# Recognition of an archaeal SRP19 by a nanobody

The target is the signal recognition particle 19 kDa protein of a Thermoprotei archaeon: MKGRDYLVIWPVYFDLNRSRSEGRKVAKKYAIPNPSLRDLVEAIKKLGLEHIVEENKYYPKFWWLYKGRVLVKKREPKSKLLKKIGEILRSSYELSGKRK

The starting binder is a 126-residue nanobody (VHH): EVQLLESGGGLVQAGDSLRLSCAASGRTSSIFFVGWFRQAPGKEREFVAAIILKYGVTYYADSVKGRFTISRDNAKNTVYLQMNSLKPEDTAIYYCAARLGPTDTGRSTFEGYRYWGQGTQVTVSS

Predicted starting complex, target first:
Amino acid sequence: MKGRDYLVIWPVYFDLNRSRSEGRKVAKKYAIPNPSLRDLVEAIKKLGLEHIVEENKYYPKFWWLYKGRVLVKKREPKSKLLKKIGEILRSSYELSGKRK
Amino acid sequence: EVQLLESGGGLVQAGDSLRLSCAASGRTSSIFFVGWFRQAPGKEREFVAAIILKYGVTYYADSVKGRFTISRDNAKNTVYLQMNSLKPEDTAIYYCAARLGPTDTGRSTFEGYRYWGQGTQVTVSS
Repeated sequence: MKGRDYLVIWPVYFDLNRSRSEGRKVAKKYAIPNPSLRDLVEAIKKLGLEHIVEENKYYPKFWWLYKGRVLVKKREPKSKLLKKIGEILRSSYELSGKRK
Repeated sequence: EVQLLESGGGLVQAGDSLRLSCAASGRTSSIFFVGWFRQAPGKEREFVAAIILKYGVTYYADSVKGRFTISRDNAKNTVYLQMNSLKPEDTAIYYCAARLGPTDTGRSTFEGYRYWGQGTQVTVSS
């Protein structure tokens, strides 16, 4: 288990209610309101990606808002991975009826 | 630019199976989602199942989970809905629909689907 073999993915990367400077890393069309660790894990599982869930890590800039992250085995550039995860998160959100 | 043609509807008995097909033509490489919707007499159109063509990821309404399976054959540009253990409550016109992107409209699930087939009747008698 080596940290250099994994990409660190935080739920805030996909938060529709955050600016890019606040931690969002995808375009708003690939983001959802209030993404949870569970939402992120489910999207990663749907994509069939090898991953490790770290429930007790805090996002440094907003440590009180975002607990937990996922380590995803590096098989592609992070920007490509984030787009894939965002597409699934958005699709799941749209189909769940929780849209606003 | 995209045309959808449903087939496979018909009259069956409760407990029977039926497979619907949705054949796509035109700019099929641009399709992101294919979904199945249904509308029973006097009711609003409701979501049944969807598949993301790029990833093969599937979604189902709770009322059909475990009984219906959505699948794809990319070589034939066709999406299938295998409907097992059919009930009279499944009686409806079934529509396939296509969406070109994951969309962020914030509207109902059917509003982002730009292309619709003509529908195929499924009738399940008791």

Residues are numbered sequentially along each chain, not by an antibody scheme. All structures and changes in binding described here are computed from predicted interfaces, not measured.

The site centres on a target helix running through K84 to L95, flanked by helical K46 and L47 and by loop residues including Y30. Binder F33, F47, Y59 and T109 gather around target L95, while binder F32, K54 and Y55 meet target E87.

Each variant is made from the baseline, the best design so far, and compared with it. Substitutions, always in the binder, carry forward only when the variant comes out ahead.

## CDR3 around target R90 and E94

D104Y replaces a CDR3 aspartate that has no lasting contact with the target. It is predicted to be tolerated, without gain. The tyrosine hydrogen-bonds to target R90 and E94 through its backbone, which suggests that the ring itself adds little.

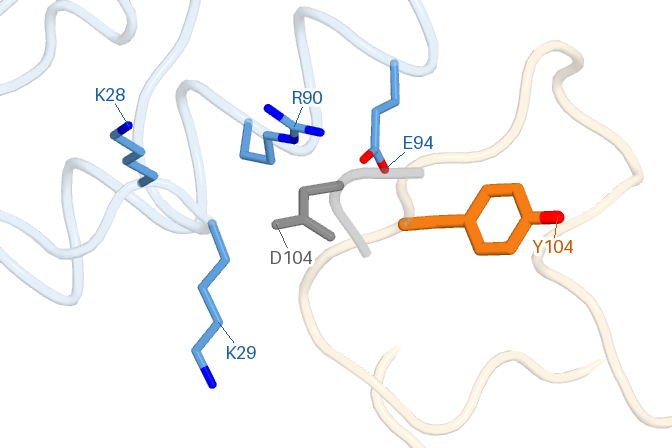
D104Y near target K28, K29, R90 and E94, with the old side chain gray, the new one orange and target residues blue. Here and below, any dashes link polar atoms that lie close in one sampled model; only those that persist from model to model count as bonds in the text.

P102L alters a CDR3 proline lying against target Y30 and R90. The variant comes out ahead in the prediction and becomes the baseline. Leucine keeps both contacts and also reaches target E87. Charged side chains have nonpolar stems, and leucine probably covers these, together with the aromatic ring, more fully than proline can.

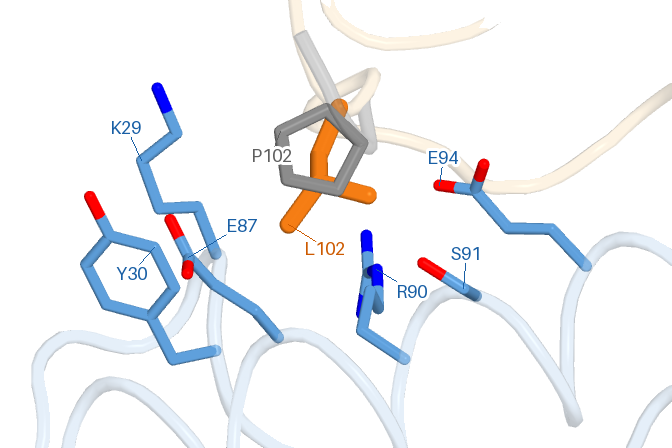
P102L among target Y30, E87 and R90.

R99F removes the CDR3 arginine that forms a salt bridge with target E94. Predicted binding is about the same. Phenylalanine rests against that glutamate and the pose shifts: binder A50 and I52 meet target L95 and S91, respectively, while binder T103 loses its backbone hydrogen bond to target R90. These changes may offset one another.

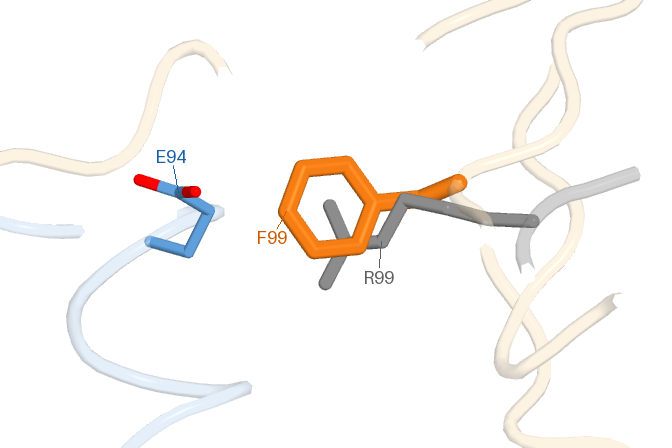
R99F beside target E94.

G106D adds a carboxylate where a CDR3 glycine only grazes target R90 and E94. The prediction shows neither gain nor loss. Aspartate remains in marginal contact with target E94 and forms no salt bridge with the nearby arginine.

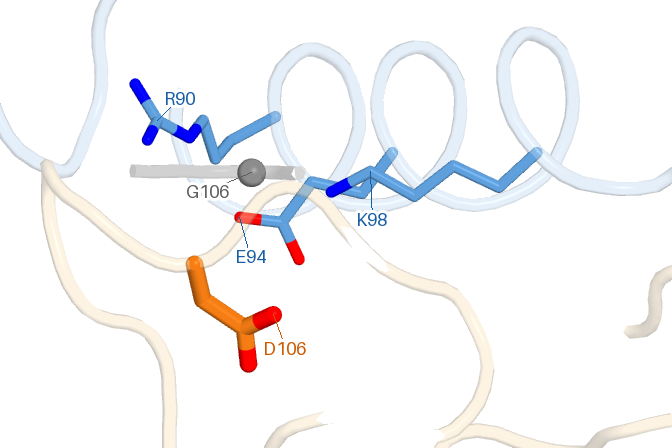
G106D with target R90, E94 and K98.

## CDR2 and CDR3 along the helix

The next variant combines I52L, Y59T, L102E and R107W. In CDR2, I52 brushes target I88 and S91, while Y59 lies against target K46, S91, S92 and L95 and hydrogen-bonds to S92. In CDR3, L102 covers target Y30, E87 and R90, and R107 just reaches target R99. The result is a large predicted loss, and the binder cannot be placed reliably. Losing the tyrosine ring and putting a carboxylate near target E87 are plausible causes, though neither is isolated.

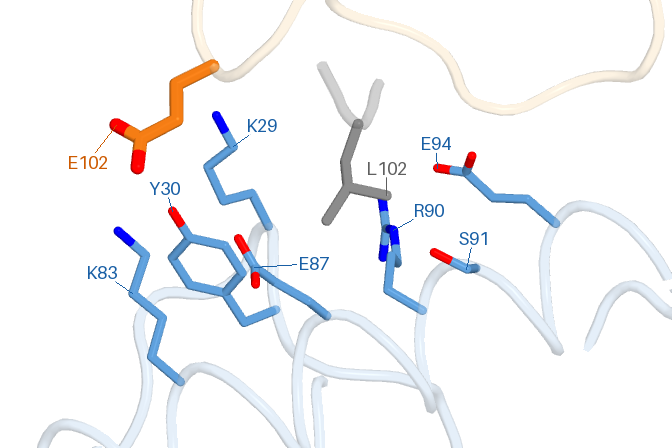
L102E laid onto the baseline pose, near target Y30, E87 and R90.

Y59F with G106N removes the hydroxyl from the tyrosine bonded to target S92 and replaces the glycine skirting target R90 and E94. The pair is predicted to be tolerated. Phenylalanine keeps the ring's packing without the hydrogen bond, asparagine hardly meets target R90, and binder Y55 loses touch with target L47. The ring at 59 thus appears more important than its hydroxyl.

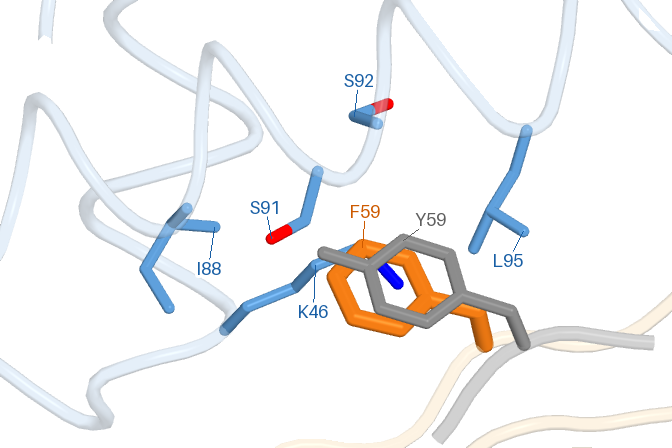
Y59F among target K46, S91, S92 and L95.

## CDR3 between the helix and the target loops

R99A truncates the binder arginine paired with target E94. The variant stays level with the baseline in the prediction, although alanine makes no steady contact. As R99F also suggests, the salt bridge seems dispensable, perhaps because its attraction hardly repays the cost of stripping water from the charges.

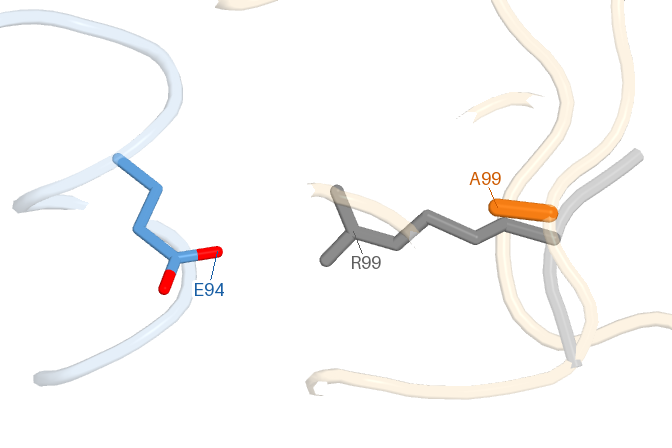
R99A beside target E94.

G106L places a branched hydrocarbon at the glycine that lightly touches target R90 and E94. This substitution is predicted to be advantageous and joins the baseline. Leucine settles against target L16, P33, R90 and Y93. Binder D104 now meets target K28 and hydrogen-bonds to the backbone of target K29, and the backbone of binder R107 bonds to target E94. The leucine probably anchors CDR3 on a largely nonpolar patch that aspartate and asparagine do not engage.

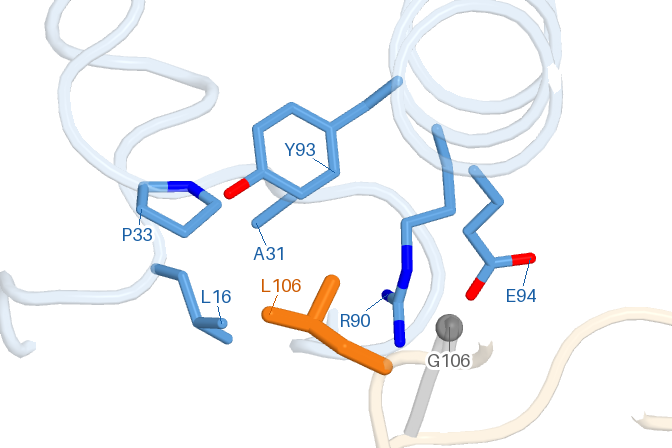
G106L with target L16, P33, R90 and Y93.

T105K changes a threonine whose backbone hydrogen-bonds to target R90. Predicted binding hardly moves. Lysine loses that bond and only skims target R90 and E94, so neither the bond nor the threonine side chain appears essential.

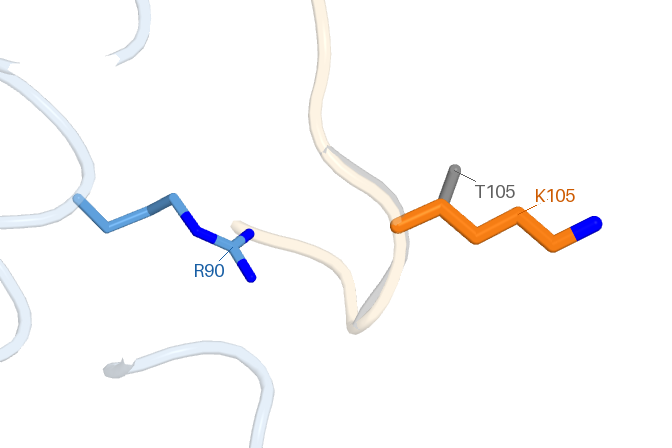
T105K next to target R90.

T103N alters another threonine bonded through its backbone to target R90. It is neutral in the prediction. Asparagine preserves the bond, as is reasonable for an interaction made by main-chain atoms.

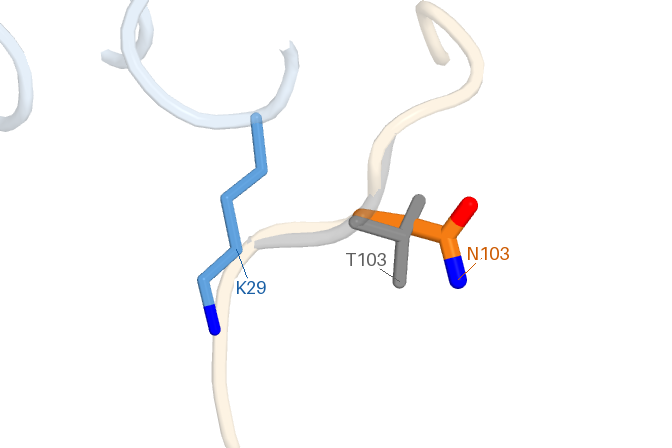
T103N near target K29.

L106S and S108T replace the leucine on target L16, P33, R90 and Y93 and a serine at the fringe of target E94. This variant is a poorer predicted binder. S106 retains only target Y93, and T108 has no stable partner. Binder R107 and T109 each lose a hydrogen bond to target E94, and binder Y59 leaves target K46. Uncovering the nonpolar patch is the likely cause, given the result of G106L, but S108T may contribute.

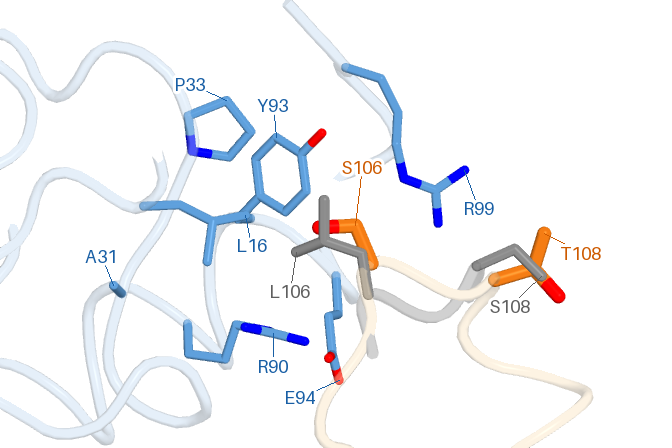
L106S and S108T with target L16, P33, Y93 and E94.

## The three CDRs from target E87 to L95

F33Y, L102V, T103N and T109H are made together. F33, in CDR1, contacts target S91 and L95; L102 covers target Y30, E87 and R90; T103 bonds to target R90; and T109, in CDR3, hydrogen-bonds to the backbone of target E94 and L95. The variant comes out behind in the prediction.

Y33 keeps only target L95, V102 trades target E87 for K29, N103 keeps its bond, and H109 rests on target E94 without the threonine's hydrogen bonds. Binder K54 loses its salt bridge to target E87, though it also escapes the like charge of target K83, and binder D104 leaves target K28. Since T103N is tolerated alone, suspicion falls on the other three, which cannot be separated.

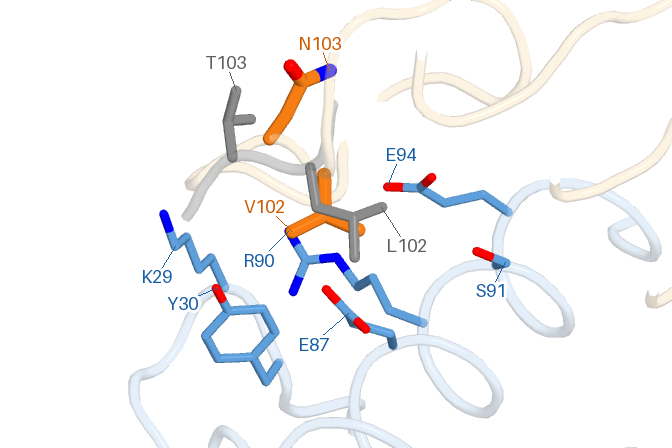
L102V and T103N near target K29, Y30, E87 and R90.

Y55P and Y59P replace two CDR2 tyrosines. Y55 lies against target L47, K84, E87 and I88 and hydrogen-bonds to E87, while Y59 spans target K46, S91, S92 and L95. The pair is predicted to be severely damaging, and no dependable binding geometry emerges. Proline offers neither a broad aromatic surface nor a backbone NH, so both the packing and the shape of CDR2 may suffer.

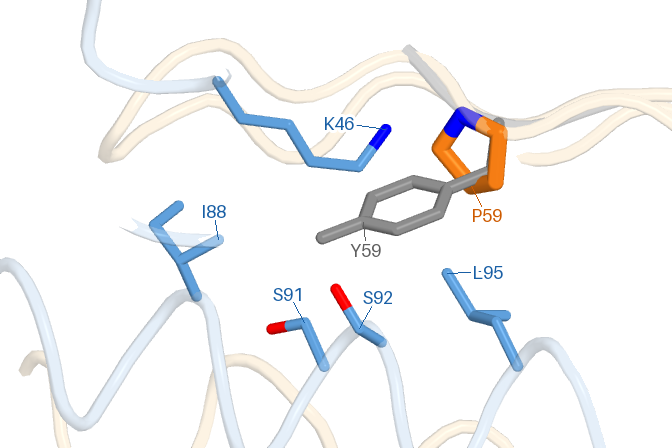
Y59P laid onto the baseline pose, with target K46, S91, S92 and L95.

Y59S, L102E, T105E and T109H change the tyrosine spanning target K46 and the helix, the leucine beside target Y30, and the threonines bonded to target R90 and to target E94 and L95. The variant falls far behind in the prediction.

S59 touches only target L95, bonding to its backbone, and E102 makes merely glancing contacts. E105 and H109 keep their main-chain bonds, with H109 against target L95 and G97. Binder F32 and I52 gain contacts on the helix, while binder Y55 loses target K84. As in the variant containing Y59T, a small residue at 59 accompanies glutamate at 102, pointing to lost packing at one or both positions.

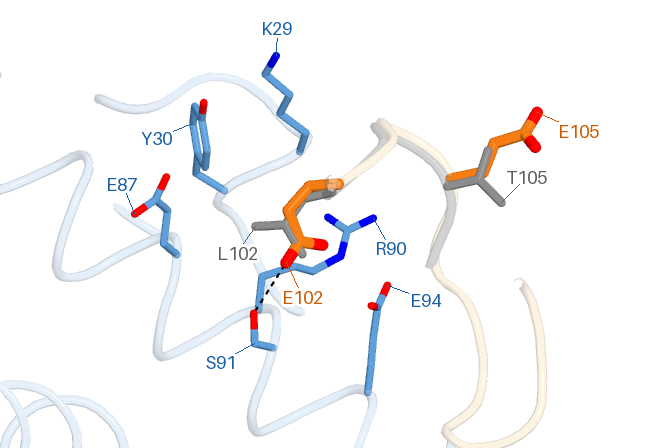
L102E and T105E near target K29, Y30, E87 and R90.

T109S removes a methyl group from the threonine bonded to the backbone of target E94 and L95. It is predicted to be tolerated. Serine keeps the main-chain bond to target E94 and lies against L95, but the side-chain bonds disappear, suggesting that they matter little. Elsewhere, binder R107 gains a backbone bond to target R99, and binder Y59 loses target K46.

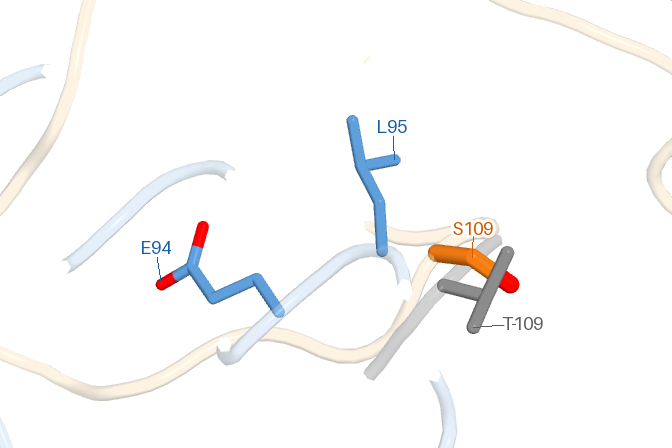
T109S beside target E94 and L95.

## The edges of the site at target K28 and L95

I52L and D104Y change the isoleucine brushing target I88 and S91 and the aspartate that now contacts target K28 and bonds to K29 and R90. The outcome is a predicted loss. L52 remains peripheral, while Y104 keeps target K28 but loses the hydrogen bonds. D104Y is neutral in the starting design, so it may become costly once the aspartate has interactions to lose. An effect of I52L cannot be excluded.

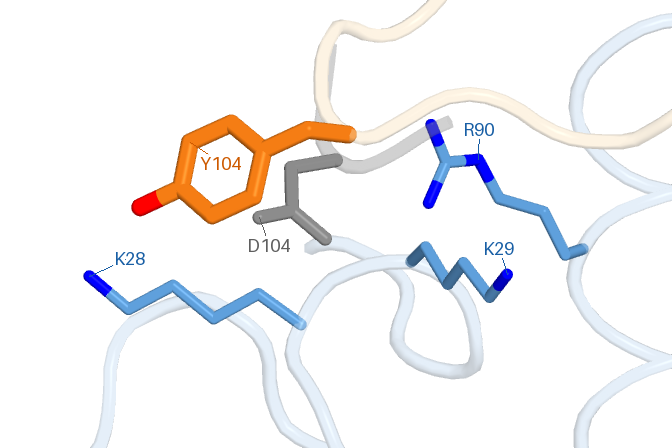
D104Y with target K28, K29 and R90.

F33M and T109P replace the ring on target S91 and L95 and the threonine bonded to target E94 and L95. This variant is a better predicted binder, and both substitutions enter the baseline. Methionine keeps the ring's partners, and proline rests against target L95 without the former hydrogen bonds. Binder Y59 switches its hydrogen bond from target S92 to the backbone of target I88. Flexible methionine may fit the helix better, or proline may stiffen CDR3 usefully, but neither is tested alone.

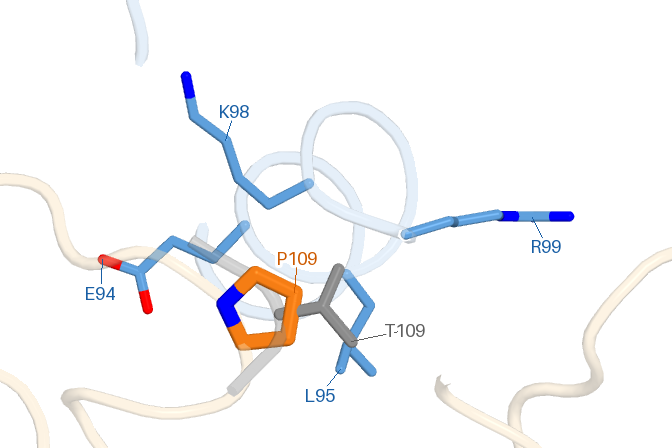
T109P near target E94, L95, K98 and R99.

D104E, T105K, Y113F and R114D all lie in CDR3. D104 engages target K28, K29 and R90, T105 bonds to target R90, Y113 grazes target L95, and R114 has no persistent contact. The combination brings a predicted gain and is carried forward.

E104 keeps target K28 and its backbone bond to R90, but loses the bond to K29. K105 retains the backbone bond, F113 sits against target L95, and D114 finds no steady partner. Binder P109 gains target E94, binder M33 loses target S91, and binder K54 is no longer close to target K83. Better burial of target L95 or reduced charge repulsion could explain the gain, but no single substitution can be credited.

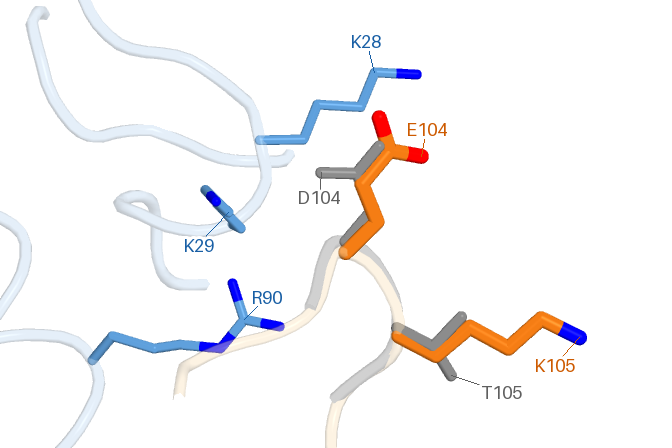
D104E and T105K with target K28, K29 and R90.

## The interface as a whole

The best design carries F33M, P102L, D104E, T105K, G106L, T109P, Y113F and R114D. Its interface is modelled with confidence, and it is a far better predicted binder than the start.

Its sequence is: EVQLLESGGGLVQAGDSLRLSCAASGRTSSIFMVGWFRQAPGKEREFVAAIILKYGVTYYADSVKGRFTISRDNAKNTVYLQMNSLKPEDTAIYYCAARLGLTEKLRSPFEGFDYWGQGTQVTVSS

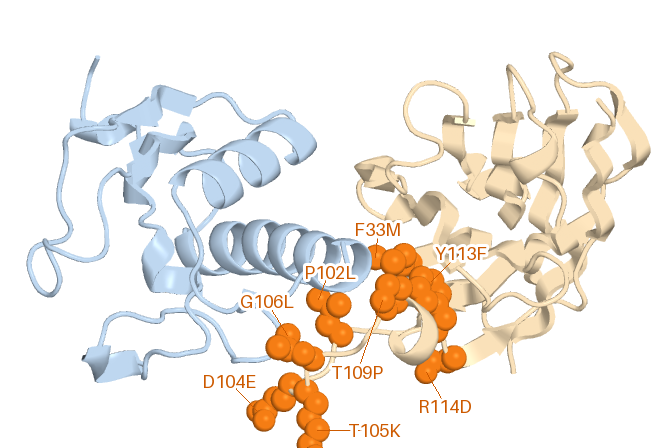
The final complex, with the target pale blue, the binder pale orange and side chains that differ from the start as orange spheres.

The predictions favor nonpolar packing along the target helix and its neighbouring loops. The clearest cases, each supported by a single substitution, are leucine at binder 102, against target Y30, E87 and R90, and leucine at binder 106, against target L16, P33, R90 and Y93. They also favor keeping aromatic rings at binder 55 and 59, and surrounding target L95 with nonpolar groups such as binder M33, P109 and F113, although this evidence comes from combined substitutions.

Binder 103 to 105 hold target R90 through the backbone and accept some side-chain variation, with 104 possibly depending on context. The salt bridge from binder 99 and the hydroxyl at 59 appear optional. The changes to avoid, each seen in combinations with predicted losses, are prolines at binder 55 and 59, small polar residues at 59 or in place of L106, and a negative charge at 102.